# Mutating a Nanobody Against a HEAT-like Repeat Protein

The target is a HEAT-like repeat family protein from Lysobacter antibioticus, and the binder is a nanobody. Residues are numbered sequentially along each chain shown.

Target sequence: MGPFRDGWTKQDVEAAIARGLPEELLYVPIVIGMDPPDCGWAEAICLSLAGHPDFNVRGNAVLGLGHLARTCRRLDLVAAVPAIAAALRDDNAHVRGQADNAADDLLHYLGVRVPGHVP

Starting nanobody, the first reference: QVQLVETGGGLVQAGGSLRLSCVASGGTVISYIMGWFRQAPGKERDFVAGITGDDGDTYYQDSVKGRFTISRDNAKNTVYLQMNSLKPEDTAVYYCKAVKGIGKGSGKIYSVWGRGTLVTVSS

All structures and outcomes here are computed, not measured: each reported effect rests on how a structure prediction model scores the interface, and whether any design really binds is unknown.

## S106→G

What happens when S106, in CDR3 of the binder, loses its side chain and becomes glycine?

Result: The mutation is computed to be neutral, and the reference stays as it is. S106 only grazes the target's S48, and G106 touches S48, G51 and H52 just as lightly. Next door, the binder's G105 trades a backbone hydrogen bond to S48 for a backbone-to-backbone one with G51. One polar contact replacing another probably explains the even outcome.

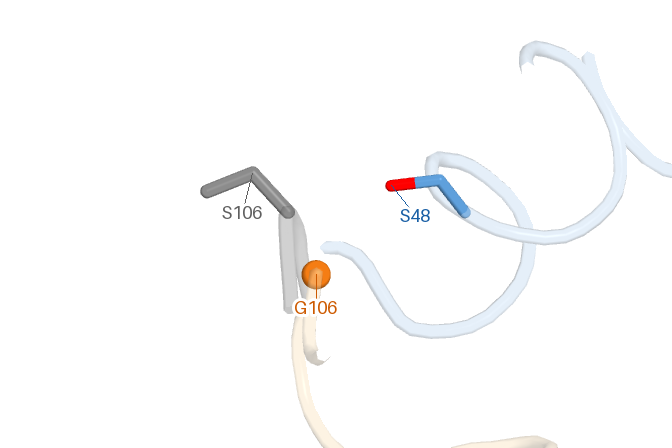
Close-up of S106→G near target residue S48, with the old side chain in gray, the new one in orange and the target in blue. Here and below, any dashes link polar atoms that lie close in one sampled model; the text counts only contacts that most of the models share.

## D57→W + K97→Y + G103→L

Can three larger or more hydrophobic side chains be accommodated together, one in CDR2 (D57→W) and two in CDR3 (K97→Y, G103→L)?

Result: This combination is computed to be strongly unfavorable, so the reference is kept. There, D57 rests against the target's P115, K97 forms a salt bridge with D76, and G103 lightly touches L47 and G51. The model finds no reliable placement for the new design. Tyrosine cannot replace lysine's positive charge opposite D76, which may contribute, but the three mutations are not separated.

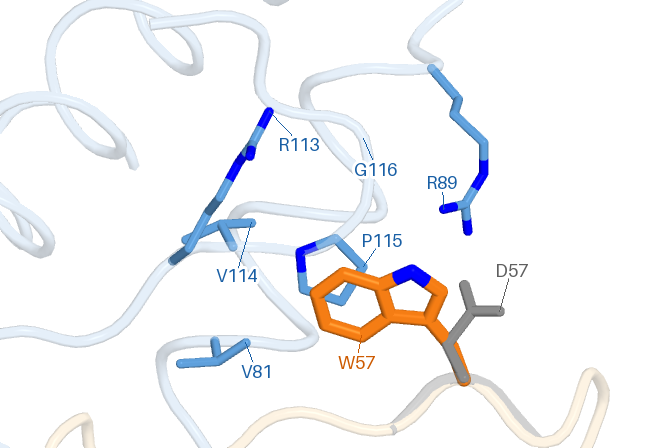
Close-up of D57→W, laid onto the reference pose, with target residues V81, R89, R113, V114, P115 and G116.

## T52→V + Y59→R + I102→R

How does the interface respond to a small hydrophobic swap in CDR2 (T52→V) alongside two new arginines, at Y59 in CDR2 and I102 in CDR3?

Result: Strongly unfavorable, by computation, and the reference does not change. In it, T52 sits against the target's P82, and I102 against A79 and A83. Y59 does more: its side chain hydrogen-bonds to the backbone of V78 and it lies against V78, V81, P82 and P115. The new design has no dependable pose. Putting two charges where the target surface is mostly nonpolar is a likely problem, though the share of each mutation is unknown.

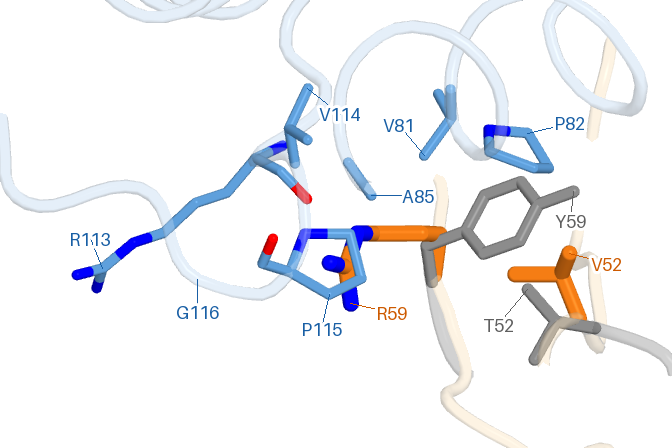
Close-up of T52→V and Y59→R, laid onto the reference pose, with target residues V81, P82, A85, R113, V114, P115 and G116.

## G35→R + Y59→F + G103→A

What if Y59 keeps its ring but loses its hydroxyl (Y59→F), while two glycines gain side chains, G35→R in CDR1 and G103→A in CDR3?

Result: The trio is computed to be strongly unfavorable, and the reference stands. G35 has a slight contact with the target's V78, and G103 has similar ones with L47 and G51. Y59 loses the group that hydrogen-bonds to the V78 backbone. No trustworthy pose emerges, so the new contacts cannot be read. A large charged arginine in place of glycine may be hard to fit, but this design alone cannot assign the loss.

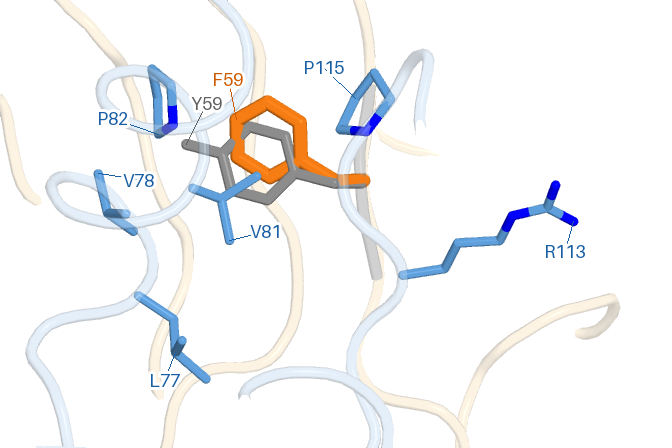
Close-up of Y59→F, laid onto the reference pose, with target residues L77, V78, V81, P82, R113 and P115.

## Y59→H

Can histidine, another ring but a smaller and more polar one, stand in for Y59 in CDR2?

Result: On its own, this mutation is computed to be strongly unfavorable; Y59 remains in the reference. Tyrosine there covers V78, V81, P82 and P115 of the target and hydrogen-bonds to the V78 backbone. With histidine, the model no longer places the binder with confidence. The likely reason is that a smaller, more polar ring suits this nonpolar patch less well.

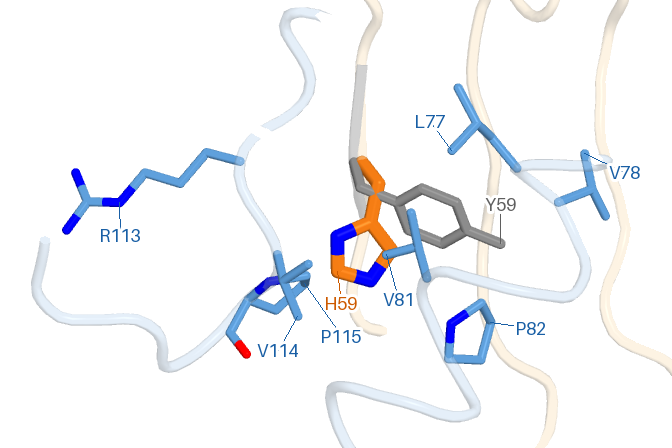
Close-up of Y59→H, laid onto the reference pose, with target residues L77, V78, V81, P82, R113, V114 and P115.

## G35→Y + D55→E + G105→T

Does the interface tolerate a longer acid in CDR2 (D55→E) together with side chains on two glycines, G35→Y in CDR1 and G105→T in CDR3?

Result: Computation rates this design strongly unfavorable, and the reference is retained. D55 forms a salt bridge with the target's R89, and glutamate would keep the negative charge. G35 touches V78 lightly, while the backbone of G105 hydrogen-bonds to S48. The prediction gives no firm pose. Added bulk at the glycines is a plausible cause, but the mutations were not tested apart.

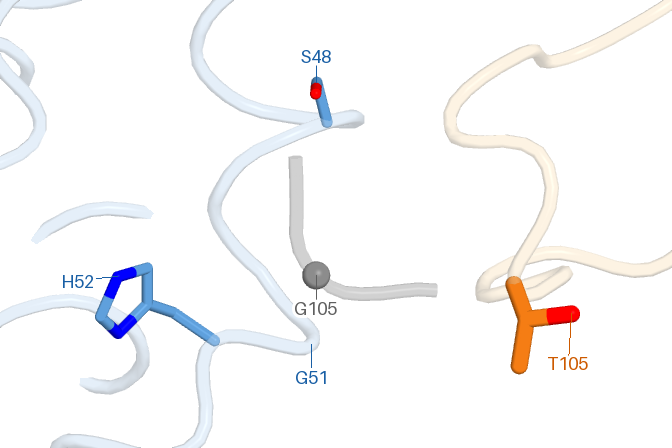
Close-up of G105→T, laid onto the reference pose, with target residues S48, G51 and H52.

## V99→T

What does a swap of similar size but greater polarity do at V99 in CDR3?

Result: This single mutation is computed to be strongly unfavorable, so V99 stays. In the reference it makes only slight contact with the target's V78 and A79, and the threonine version has no reliable pose. The added polarity beside two nonpolar residues may hurt, yet such light contacts do not really explain so large an effect.

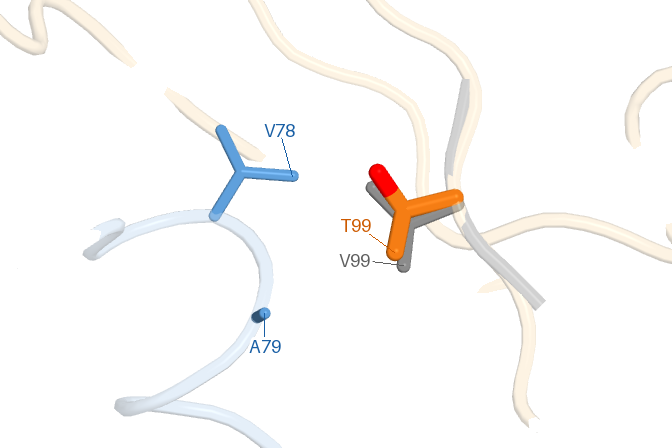
Close-up of V99→T, laid onto the reference pose, with target residues V78 and A79.

## Y59→F

With everything else left alone, does the hydroxyl of Y59 matter?

Result: Removing it is computed to be neutral, and the reference, still carrying Y59, goes forward. F59 gives up the side-chain hydrogen bond to the V78 backbone but still lies against the target's V78, V81, P82 and P115. The backbone hydrogen bond from G105 to S48 is also lost. Compared with Y59→H, this suggests that a large, nonpolar ring surface counts for more here than the hydroxyl.

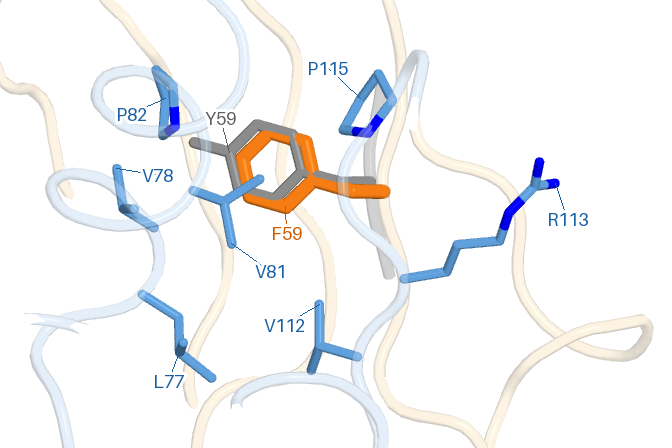
Close-up of Y59→F with target residues L77, V78, V81, P82, V112, R113 and P115.

## I33→S + Y59→M + G105→T

Can a flexible hydrophobic chain replace the ring at Y59 in CDR2, when I33 in CDR1 becomes serine and G105 in CDR3 becomes threonine?

Result: The combination is computed to be unfavorable, though less severely than many of the designs above, and the reference is unchanged. I33 and Y59 both cover V78 and P82 of the target, and Y59 also reaches V81 and P115. Serine is smaller than isoleucine and methionine lacks a ring, so lost nonpolar contact is a reasonable guess. The new pose is too uncertain to check it, and the mutations remain entangled.

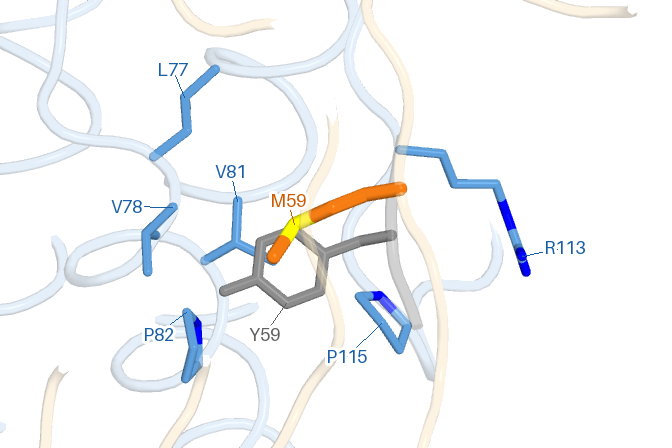
Close-up of Y59→M with target residues L77, V78, V81, P82, R113 and P115.

## D57→G + K97→E + G107→R

What follows from removing a side chain in CDR2 (D57→G), reversing a charge in CDR3 (K97→E) and adding a long one nearby (G107→R)?

Result: Together these are computed to be strongly unfavorable, and none is carried forward. The reference has D57 against the target's P115, K97 in a salt bridge with D76, and a hydrogen bond from the G107 backbone to S48. The new design has no settled pose. Glutamate would set a negative charge against D76, a probable liability, but its part in the result is not isolated.

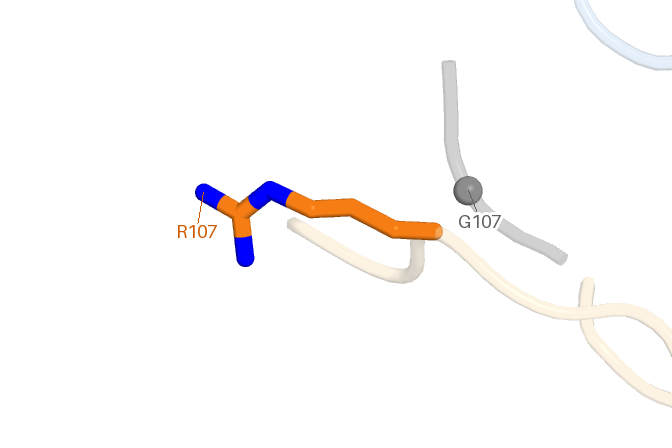
Close-up of G107→R, laid onto the reference pose, where no target residue is close enough to be drawn.

## D55→Q + Y59→N + G105→E

How does the interface fare when D55 in CDR2 loses its charge (D55→Q), Y59 becomes a small polar residue (Y59→N) and G105 in CDR3 becomes glutamate?

Result: Strongly unfavorable is the computed verdict, and the reference remains. Glutamine cannot keep the D55 salt bridge with the target's R89, and asparagine lacks the ring that covers V78, V81, P82 and P115. No confident placement is predicted. Losing the ring is the likelier problem, given Y59→H, but this design does not prove it.

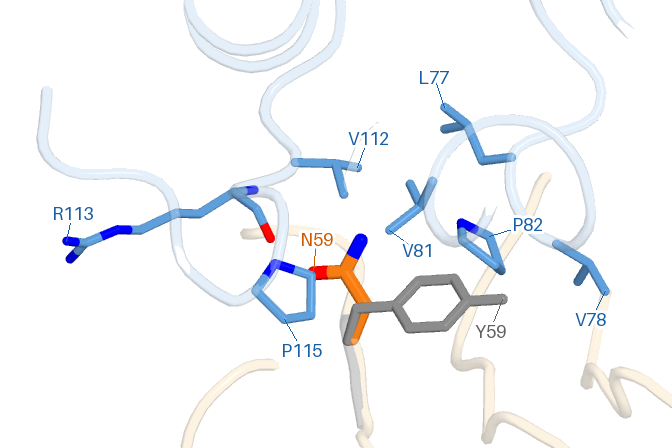
Close-up of Y59→N, laid onto the reference pose, with target residues L77, V78, V81, P82, V112, R113 and P115.

## D55→R

What if the charge of D55 in CDR2 is reversed, placing an arginine near the target's R89?

Result: The mutation is computed to be favorable, and D55→R becomes part of the new reference. The old salt bridge with R89 is gone. R55 instead lies against R89, a like charge at close range. Simple charge reasoning would predict the opposite, and the listed contacts do not explain the gain.

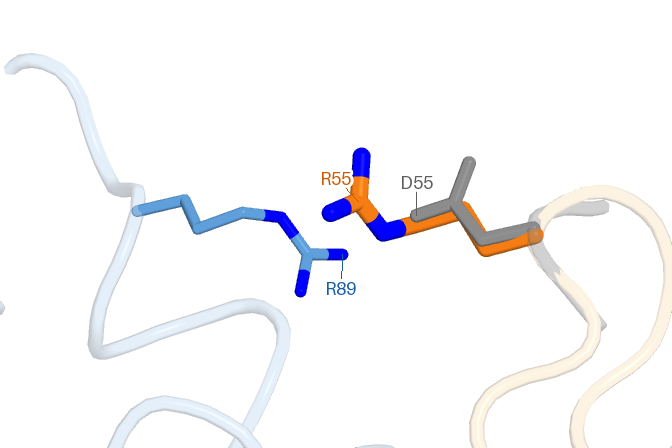
Close-up of D55→R with target residue R89.

## I33→N + K100→L + K108→E

Starting from the reference with R55, what do a polar residue in CDR1 (I33→N) and two changes to CDR3 lysines (K100→L, K108→E) do?

Result: This trio is computed to be strongly favorable, and all three mutations join R55 in the new reference. N33 keeps contact with the target's P82 but loses V78, while positions 100 and 108 have no steady target contact before or after. The changes appear elsewhere: D54 gains a salt bridge with R89, and V99 now sits against A79. Y59 moves its side-chain hydrogen bond from the V78 backbone to that of L77 and leaves V78 and P82. The new opposite-charge pair may help, but no single mutation can take the credit.

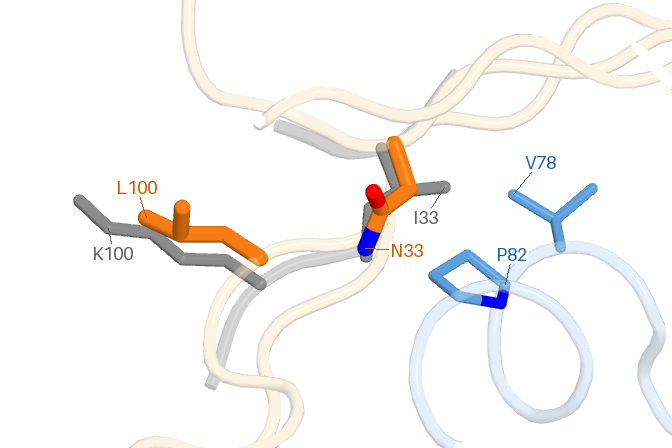
Close-up of I33→N and K100→L with target residues V78 and P82.

## N33→F + K97→N + G105→R

Could a ring in CDR1 (N33→F) work alongside two CDR3 changes, K97→N and G105→R?

Result: The design is computed to be strongly unfavorable, so the reference keeps N33, K97 and G105. Those residues touch P82, form a salt bridge with D76, and lightly contact G51 and H52 of the target, respectively. No reliable pose is found for the replacements. Asparagine is uncharged and cannot preserve the salt bridge, a possible factor among three.

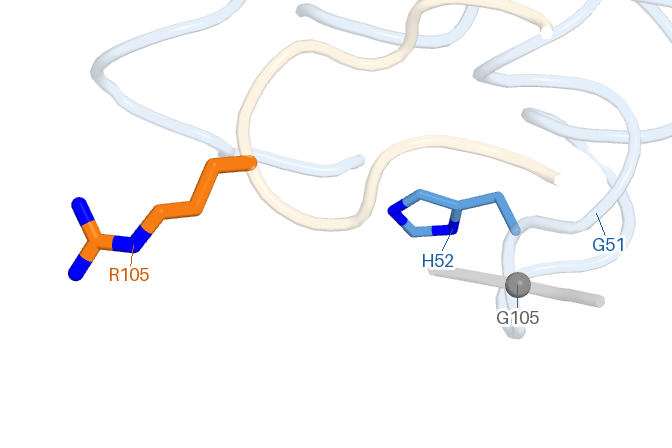
Close-up of G105→R, laid onto the reference pose, with target residues G51 and H52.

## G35→N + Y59→K + I102→L

Does the binder hold its position with G35→N in CDR1, Y59→K in CDR2 and the conservative I102→L in CDR3?

Result: Computed as strongly unfavorable, the design leaves the reference untouched. The predicted pose is a different one: N35 and K59 have no steady target contact, and L102 meets L25 and L49 instead of A79 and A83. In the reference, Y59 lies against V81, V112 and P115. Replacing that ring with a charged chain probably weakens the nonpolar contact, though the three changes arrive together.

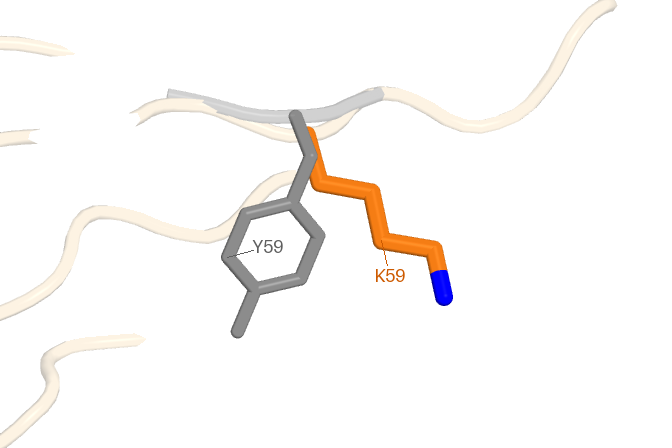
Close-up of Y59→K, with the old binder laid onto the new pose and no target residue close enough to be drawn.

## G35→Y + D54→M + Y59→W

Is a still larger ring acceptable at Y59 (Y59→W) when G35 in CDR1 becomes tyrosine and D54 in CDR2 becomes methionine?

Result: The three together are computed to be strongly unfavorable, and the reference holds. D54 carries the salt bridge with the target's R89, which uncharged methionine cannot make. The model offers no dependable pose. Lost charge pairing and extra bulk are both plausible causes, so tryptophan at 59 is not judged on its own.

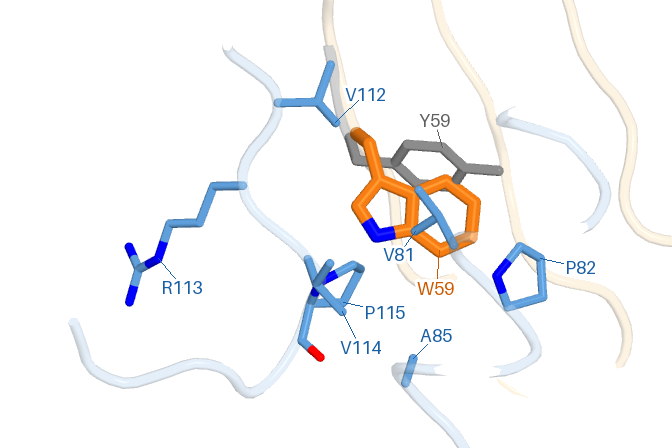
Close-up of Y59→W, laid onto the reference pose, with target residues V81, P82, A85, V112, R113, V114 and P115.

## D57→E

Does lengthening the acid at D57 in CDR2 change anything?

Result: It is computed to be neutral, and D57 stays in the reference. E57 still rests against the target's P115 and adds a salt bridge with R89. Since D54 already pairs with R89, a second acid may simply be redundant.

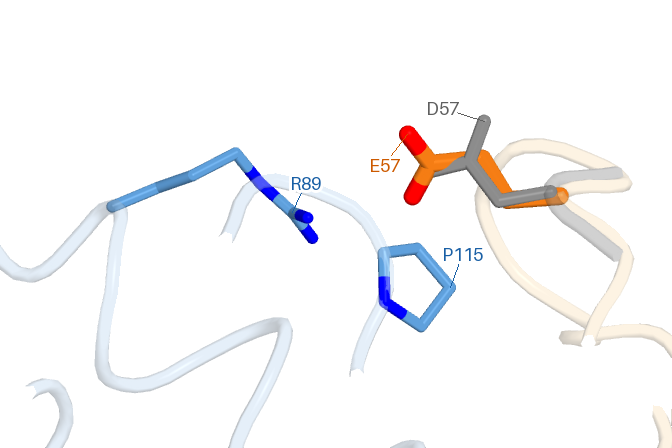
Close-up of D57→E with target residues R89 and P115.

## D57→S

And if D57 becomes a small, uncharged serine?

Result: Again the mutation is computed to be neutral, and the reference is not replaced. S57 keeps the contact with the target's P115. In CDR3, I102 gains contacts with L47 and S48, and the G103 backbone gains a hydrogen bond to S48, without a better outcome. Negative charge at 57 therefore seems dispensable.

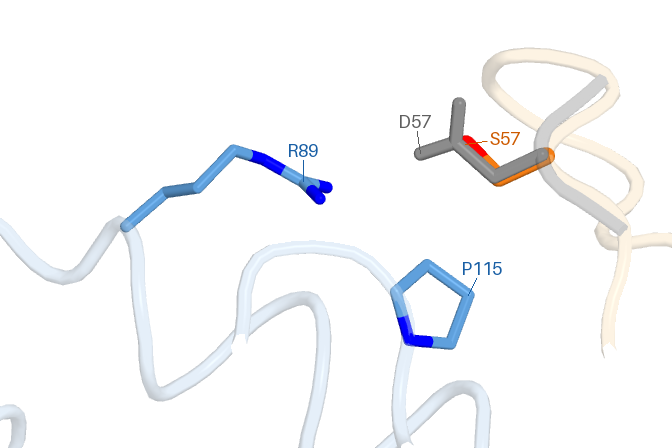
Close-up of D57→S with target residues R89 and P115.

## The best design

The overall best is the reference carrying I33→N, D55→R, K100→L and K108→E. Against the starting nanobody it is computed to be strongly favorable, with a confidently predicted interface.

Final sequence: QVQLVETGGGLVQAGGSLRLSCVASGGTVISYNMGWFRQAPGKERDFVAGITGDRGDTYYQDSVKGRFTISRDNAKNTVYLQMNSLKPEDTAVYYCKAVLGIGKGSGEIYSVWGRGTLVTVSS

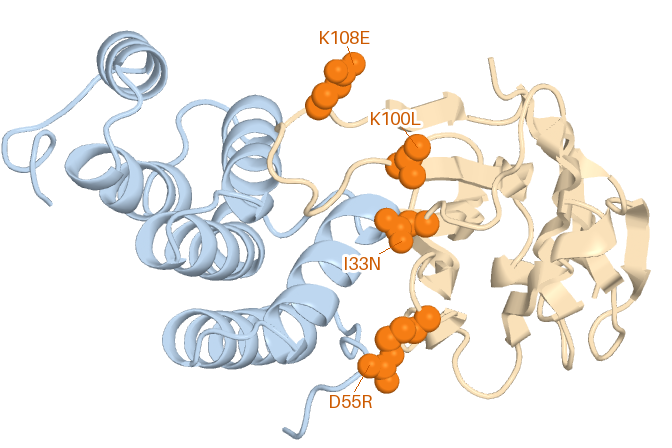
The whole final complex, with the target in pale blue, the binder in pale orange and the side chains that differ from the start as orange spheres.

## What this target wants from a binder

The predictions favor a large, nonpolar ring at position 59, set against the target's V81 and P115. Phenylalanine alone matches tyrosine, while histidine alone is strongly unfavorable. Arginine, asparagine, lysine, methionine and tryptophan all appear in losing designs, but always with other mutations.

At V99, the predictions favor keeping the nonpolar side chain near V78 and A79; threonine alone is costly. I102 also meets nonpolar A79 and A83, and its replacements fared badly only in company.

Near R89, an acid at 54 is a sensible choice, and arginine at 55 is favored despite its like charge. Position 57 is forgiving: aspartate, glutamate and serine score alike beside P115.

K97 opposite D76 is best kept positive as a precaution, since every design that changed it lost, but never by that change alone. The same caution covers side chains added at G35, G103, G105 and G107. Asparagine at 33 belongs to the best design, yet its own contribution, like those of L100 and E108, remains unresolved.